# A helical minibinder against a cytochrome c domain protein

The surface covered by this binder had two parts. One was the largely hydrophobic helix at the target's N-terminus. The other lay farther along the chain, where two helices and a nearby loop presented a mixture of alanines, glutamines and an exposed leucine. The target was a cytochrome c domain-containing protein from Acidobacteriota, and the binder had 81 residues, arranged mainly as two helices joined by a loop.

Target sequence: MNAVLRCLWMIALTSTVCPSWLAAQSDAASLFKSKCVLCHAPDGSGNSPSGKALKAKDLRSEETQKKSDAELAQVITQGRNKMPAFGQKLNLGQIQQLVAYIHELAKK

Starting binder sequence: PHHPSLKEIIQHIILFIILILKIKATIIYKKKYKKINKKLQKNLGDKKKVAELYKEAFKLERTHEKIQITLTILGIIVVLA

Predicted starting complex, target first:
């Protein structure tokens, strides 16, 4: 195969990767800012007036980060203690995106 | 004039099959994902069921990612051969 055909096939192979990754990155940051930041702060630390009052967990902590993705998603869906349930407000994909975003907060 | 060899014909056939497999896997993934989401919305009050459905959803996502990466790597190997 010549170089042009190789480039066309490389584009076709890589373009069929699930596009949800791109949408997930932008949607997750926006969802976190609108739904979570009040209590968890922009960095996920929980160092906000509401977060301190409600004892919001530090999302960057080892305690949070060692929980399974399904456990984190369950907490967001059903709520826990003073954290509200988001299962009727957010769909499956949005909650999965937020779980991935929580892991990105720990990398900062 | 360009005359494709037998090797080039076989490469195009294999690459086309790989692309079809990637598309079919994506269709199956989307169907399973939609089904999990429907069950989740019906069972939001059931703590055990919600936990099971999220385990299934994350497993589905990891499995789909592995399939797509494997098929892409195989396709790249065929393109470069």
């Amino acid at each position: 195969m010549n170089a042009v055909l190789r480039c066309l096939w490389m584009i076709a192979l890589t373009s069929t990767v699930c596009p949800s990754w791109l949408a997930a990155q932008s949607d997750a940051a926006s969802l976190f800012k609108s739904k979570c930041v009040l209590c968890h702060a922009p960095d996920g630390s929980g160092n906000s007036p509401s977060g301190k009052a409600l004892k919001a967990k530090d999302l960057r902590s080892e305690e949070t980060q060692k929980k399974s993705d399904a456990e984190l998603a369950q907490v967001i869906t059903q709520g826990r203690n003073k954290m509200p349930a988001f299962g009727q407000k957010l769909n499956l994909g949005q909650i999965q995106q937020l779980v991935a975003y929580i892991h990105e907060l720990a990398k900062k | 004039p360009h005359h494709p060899s037998l090797k080039e014909i076989i490469q195009h056939i294999i690459l086309f099959i790989i692309l079809i497999l990637k598309i079919k896997a994506t269709i199956i993934y989307k169907k399973k994902y939609k089904k999990i989401n429907k069950k989740l919305q019906k069972n939001l009050g059931d703590k055990k069921k919600v936990a099971e459905l999220y385990k299934e959803a994350f497993k589905l996502e990891r499995t789909h990612e592995k399939i797509q990466i494997t098929l892409t790597i195989l396709g790249i190997i065929v393109v470069l051969a």

All structures and all effects on binding described here were computed, and none was measured. Each variant was made from the best design so far, the current lead, and compared with it.

## The patch around target Ala70 and Leu92

The first variant combined N37Q and A51L, and it ranked better than the starting design. Ala51, in the binder's second helix, had only grazed target Ala70 and Gln74, whereas leucine packed against both and against Glu71. In the first helix, Gln37 stayed against target Leu92 but lacked the hydrogen bond that asparagine had made to its backbone. The added nonpolar contact at position 51 was a plausible source of the gain, although neither swap was tested alone. Both were carried forward in the current lead.

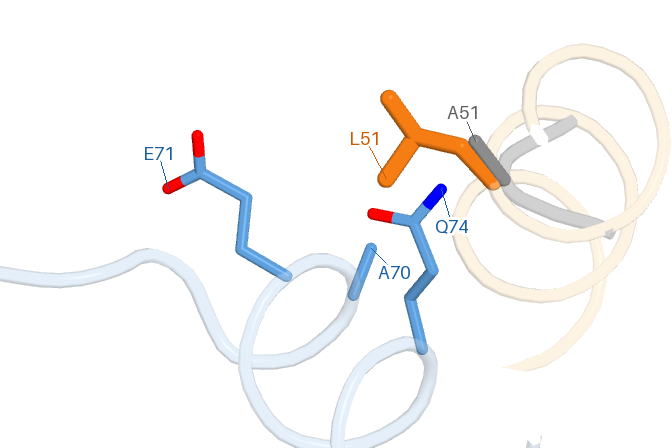
A51L beside target Ala70, Glu71 and Gln74, with the old side chain in gray, the new one in orange and target residues in blue. These views use one predicted model apiece and draw its polar contacts as dashes; some don't hold up in repeat predictions, and the text doesn't count them.

The swaps I18S, L40F and A57G together ranked far worse. Binder position 18 hardly reached target Leu13 with either side chain. Phe40 added target Thr77 to the Leu92 contact that leucine had made, but Gly57 lost alanine's packing on Leu92. Binder Ile36 and Gln37 also came away from Leu92, and binder Gln41 lost its hydrogen bond to the backbone of target Gly87. The bulky ring may have disturbed the fit, or glycine may have loosened the second helix; this variant could not distinguish the two.

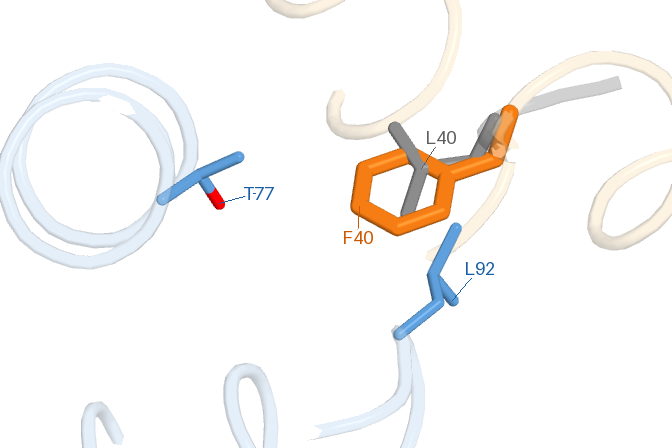
L40F with target Thr77 and Leu92.

Pairing H12F with Y54S was computed to be unfavorable. In the binder's first helix, His12 had touched target Met1 and Trp9, and phenylalanine kept only Trp9. The change in the second helix was more extensive. Tyr54 had packed against target Ala70, Ala73, Gln74, Thr77, Leu92 and Ile95 and had hydrogen-bonded to Thr77, while serine reached only Ala70.

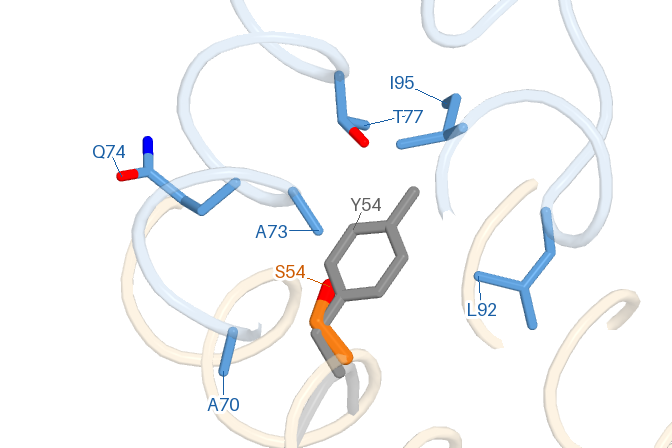
Y54S with target Ala70, Ala73, Gln74, Thr77, Leu92 and Ile95.

Y54S on its own also ranked worse, so this swap was enough to incur a penalty. Serine again touched only target Ala70, and the neighboring binder residues Lys47 and Leu51 lost contacts with target Gln74. A small polar side chain apparently left too much of this partly nonpolar surface uncovered.

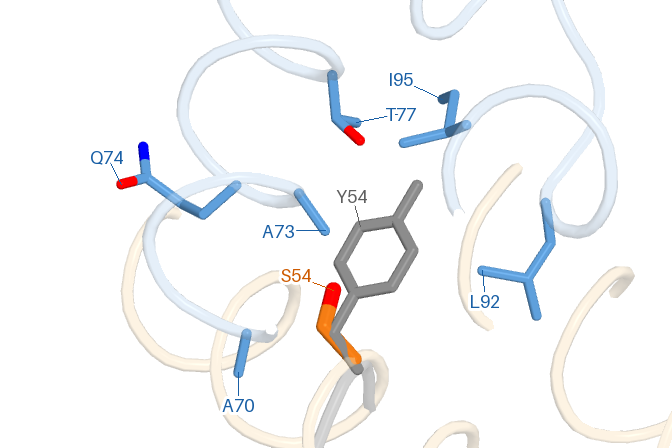
The single swap Y54S, shown with target Ala70, Ala73, Gln74, Thr77, Leu92 and Ile95.

A variant carrying H12I, L44S and F58H ranked far worse. Its placement on the target could not be modelled reliably, so only the old contacts could be described. Besides replacing His12, it removed the binder's loop residue Leu44, which had rested on target Gly87 and Gln88, and Phe58, which had covered target Asp69, Ala70, Ala73, Gln96 and Val99. Making two hydrophobic contact residues more polar was a likely cause, but no single swap could be blamed.

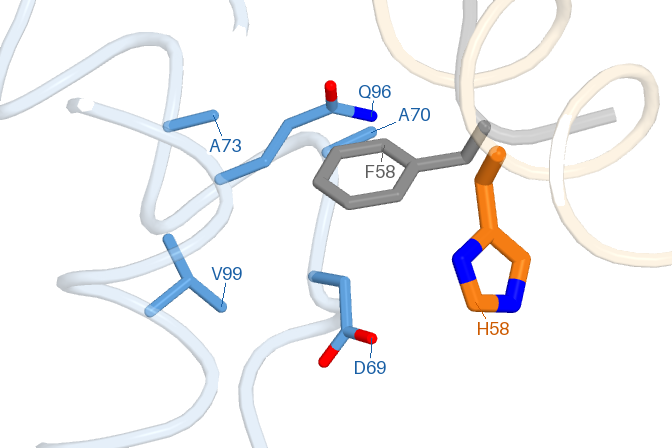
The site of F58H, with target Asp69, Ala70, Ala73, Gln96 and Val99.

L44P with Y54L was computed to be unfavorable. Proline preserved the binder loop's backbone hydrogen bond to target Gln78 but gave up the packing on Gly87 and Gln88, and binder Gln41 lost its bond to Gly87. Leu54 retained target Ala70, Ala73 and Gln74 but did not reach Thr77, Leu92 or Ile95. Both sites lost contacts, so either swap could have contributed. Leucine 51 and glutamine 37 remained the only changes in the current lead.

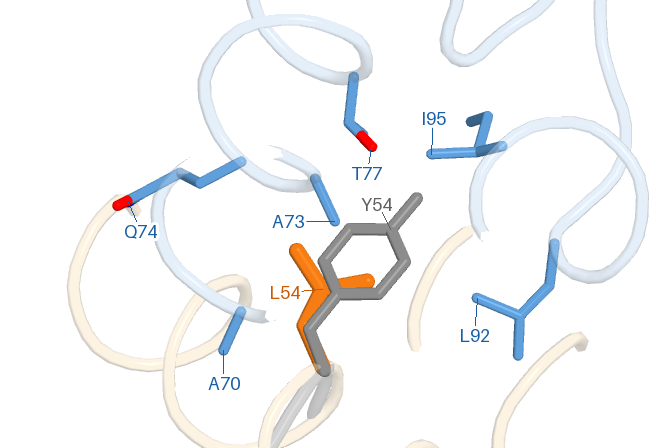
Y54L with target Ala70, Ala73, Gln74, Thr77, Leu92 and Ile95.

## Along the target's N-terminal helix

E8D left the ranking about the same. Glu8, early in the binder's first helix, had packed on target Met1 and hydrogen-bonded to its backbone. Aspartate, with the same charge and a shorter reach, did both as well. Like the other neutral swaps, it was not carried forward.

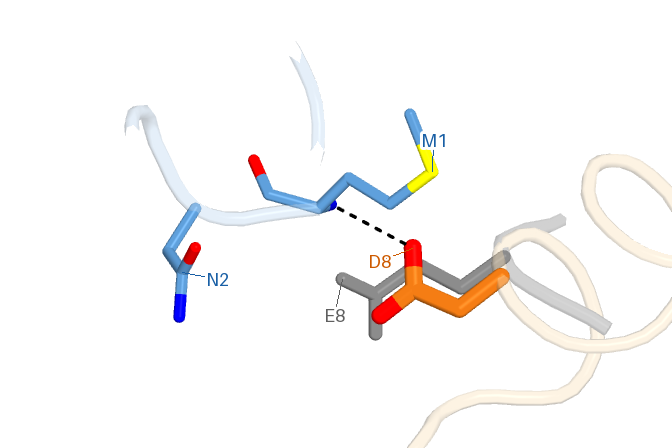
E8D near target Met1 and Asn2.

The conservative pair L15I and V79I was computed to be about neutral. Binder Ile15 lay against target Trp9, as leucine had. Near the end of the second helix, Ile79 kept valine's packing on target Met1, Arg6, Trp9 and Met10 and extended to Leu13. Contact with Met10 also passed from binder Ile76 to Leu80. This hydrophobic face seemed to accept similar side chains in slightly different arrangements.

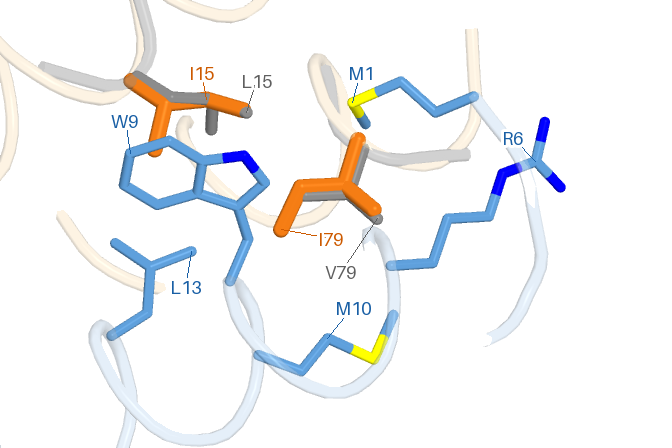
V79I and L15I with target Met1, Arg6, Trp9, Met10 and Leu13.

With Q68F, the ranking hardly moved. Gln68, in the binder's second helix, had only brushed target Thr16 and Val17, and phenylalanine packed on Val17. Elsewhere, contacts with target Gln74 and Met1 were lost, which may have offset any benefit from the ring.

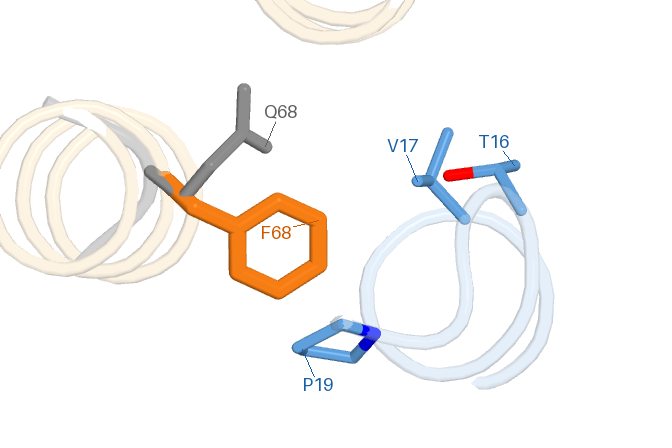
Q68F near target Thr16, Val17 and Pro19.

L15Y ranked about level with the current lead. Tyrosine kept leucine's contact with target Trp9, added Leu13 and formed a hydrogen bond to the Trp9 backbone. At the same time, binder Glu8 let go of target Met1 and binder Leu19 left Trp9. The larger side chain appeared to trade one set of contacts for another.

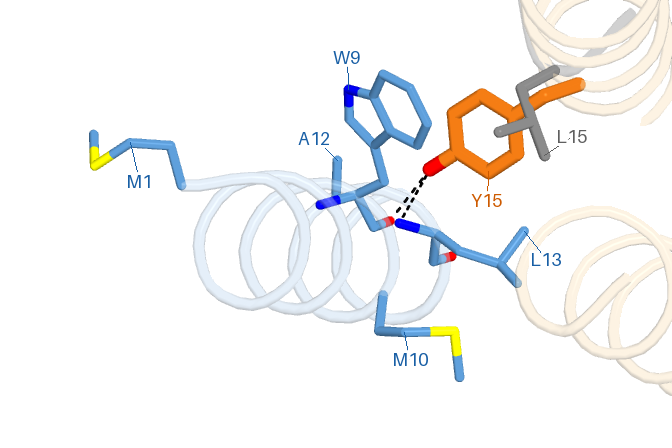
L15Y with target Met1, Trp9, Met10, Ala12 and Leu13.

E8A made no appreciable difference to the ranking. Alanine lost glutamate's hydrogen bond to target Met1 and scarcely touched that residue, while binder Leu19 lost its packing on target Trp9, Ala12 and Leu13. Together with E8D, this suggested that the bond to Met1 contributed little, as is common for hydrogen bonds at a flexible, exposed chain end.

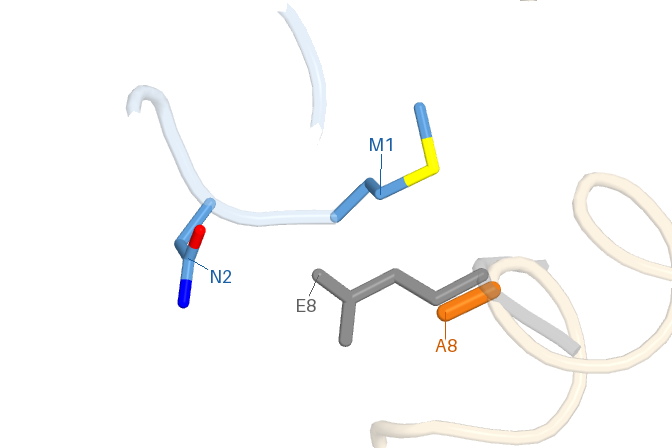
E8A near target Met1 and Asn2.

Q68N was likewise computed to be about neutral. The shorter amide formed a hydrogen bond to the backbone of target Thr16, which glutamine had barely reached, and binder Thr72 settled against target Val17. A polar group must give up water to make such a bond, which could explain the lack of a net gain.

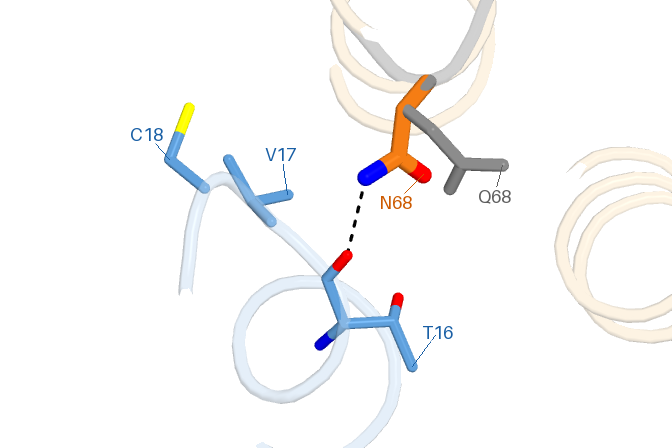
Q68N near target Thr16, Val17 and Cys18.

## Across both patches

The combination of L15Q, V50F and Q68R ranked far worse. No dependable model of the complex emerged, so the new contacts were unknown. Binder Val50 had sat against target Gln74, Thr77 and Gln78, where a phenylalanine might not fit. The other swaps replaced a hydrophobic partner of target Trp9 with a polar one and put a charge near target Val17. Any of these could have mattered.

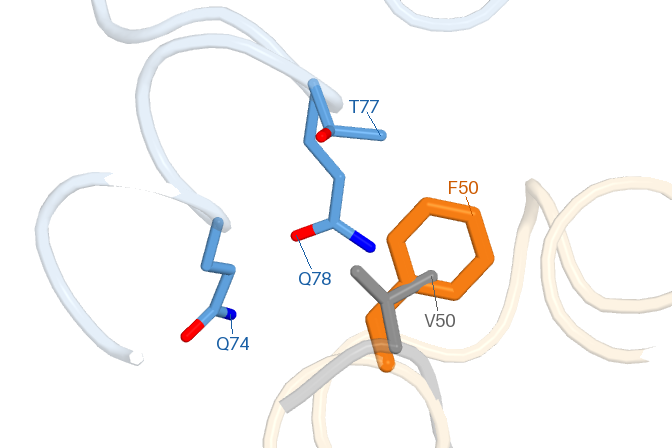
The site of V50F, with target Gln74, Thr77 and Gln78.

The single swap Y33Q ranked better. Tyr33, in the binder's first helix, had packed on target Leu92 and hydrogen-bonded to Gln96 and the backbone of Gly93. Glutamine kept only the Leu92 contact, but other binder residues gained. Gln37 packed on target Asn91 and bonded to the Leu92 backbone, and the backbone of Ala57 bonded to target Gln96. Removing the ring may have allowed both helices to seat more closely around Leu92. Y33Q joined the current lead.

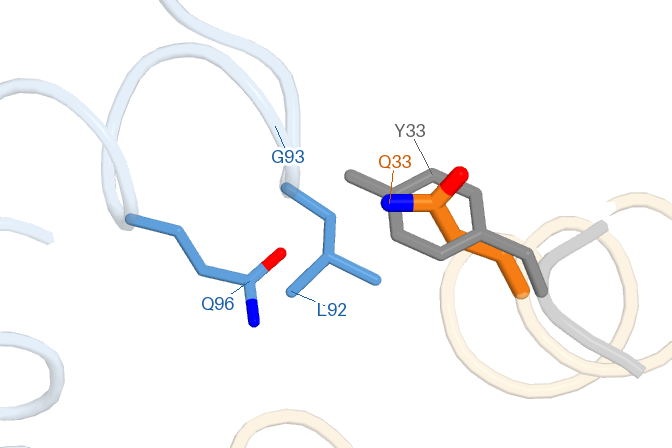
Y33Q with target Leu92, Gly93 and Gln96.

F16I together with Q41T ranked about the same as this new lead. Binder Ile16 packed on target Trp9, which phenylalanine had only skimmed. Farther along the first helix, Thr41 made no lasting contact, so glutamine's hydrogen bond to target Gly87 disappeared. The effects may have cancelled, or both may have been small.

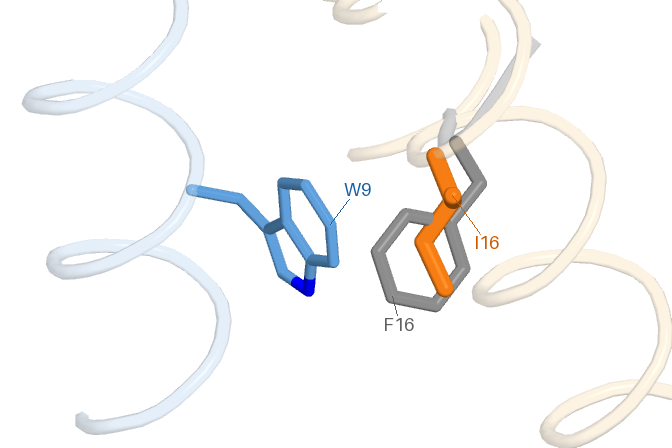
F16I beside target Trp9.

Q68H was computed to have essentially no effect. Histidine, like glutamine, made only glancing contact with target Thr16 and Val17. With the phenylalanine and asparagine results, this marked binder position 68 as a tolerant site at the rim of the interface.

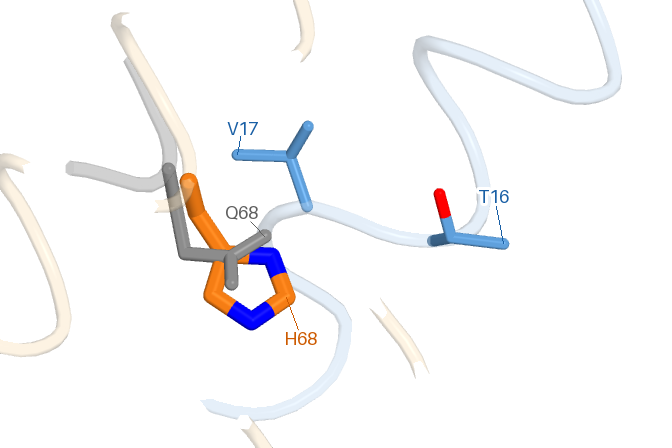
Q68H near target Thr16 and Val17.

A variant with G45K, Y54L and E61K was computed to be favorable, and all three swaps were kept. Binder position 45, in the loop, remained at the fringe of target Gln78, and position 61, in the second helix, at the fringe of target Gln96. Leu54 again covered target Ala70, Ala73 and Gln74 while giving up tyrosine's other contacts, and binder Lys47 and Val50 lost packing on Gln74. The contacts therefore did not explain the gain. The added positive charge might have suited target Asp69 and Glu71, although neither lysine contacted them. Y54L had earlier appeared in a variant that ranked worse, but both the accompanying swaps and the lead differed, so its own effect remained unresolved.

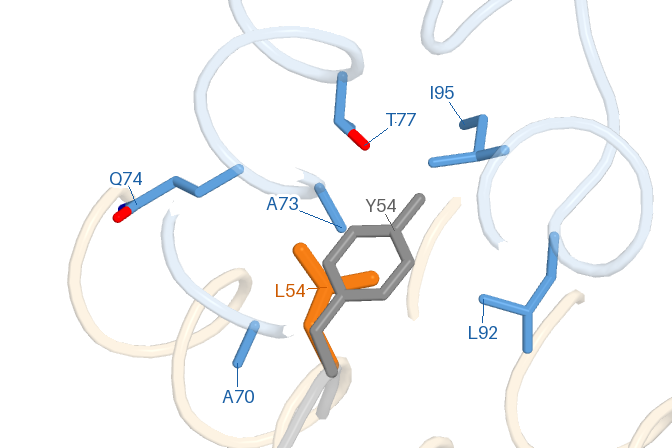
Y54L, made alongside G45K and E61K, with target Ala70, Ala73, Gln74, Thr77, Leu92 and Ile95.

## The assembled interface

That last variant was the best design overall. It carried Y33Q, N37Q, G45K, A51L, Y54L and E61K, and it ranked far better than the start. In its confidently predicted interface, binder Gln33 hydrogen-bonded to target Gln96, and binder Arg62 formed a salt bridge with target Asp69.

Final binder sequence: PHHPSLKEIIQHIILFIILILKIKATIIYKKKQKKIQKKLQKNLKDKKKVLELLKEAFKLKRTHEKIQITLTILGIIVVLA

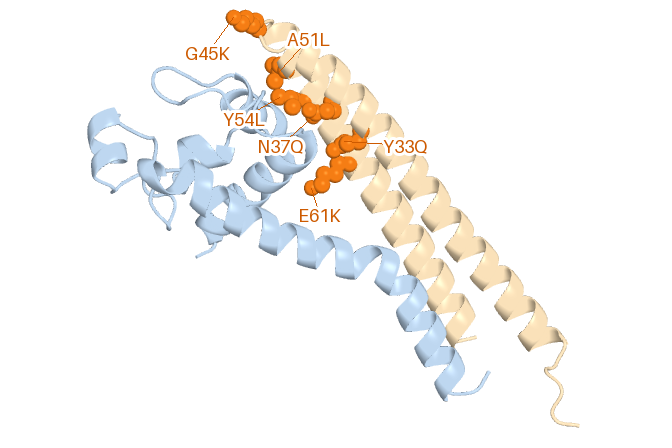
The whole final complex, with the target in pale blue, the binder in pale orange and side chains that differ from the start as orange spheres.

## What the predictions favored on this target

The predictions favored hydrophobic coverage of the target helix bearing Ala70, Ala73 and Gln74. The best design supplied it with a compact Val50, leucines at 51 and 54, and an aromatic Phe58. Tyrosine also served at binder position 54, whereas serine was unfavorable. Around target Leu92, glutamine was preferred to tyrosine at binder position 33, supported by Ile36, Gln37 and Ala57, while binder Leu44 covered the target's Gly87 loop.

On the target's N-terminal helix, nonpolar or aromatic binder residues at 15, 19, 76 and 79 covered the face around Trp9 and Met10, but no swap tried on this side brought a computed gain. Binder positions 8 and 68 accepted varied side chains, and extra contacts from 68 did not help.

The clearest swap to avoid was a small polar residue at binder position 54. Bulky rings at 40 or 50, glycine at 57, serine or proline at 44, histidine at 58 and glutamine at 15 also called for caution, although each appeared only within an unfavorable combination.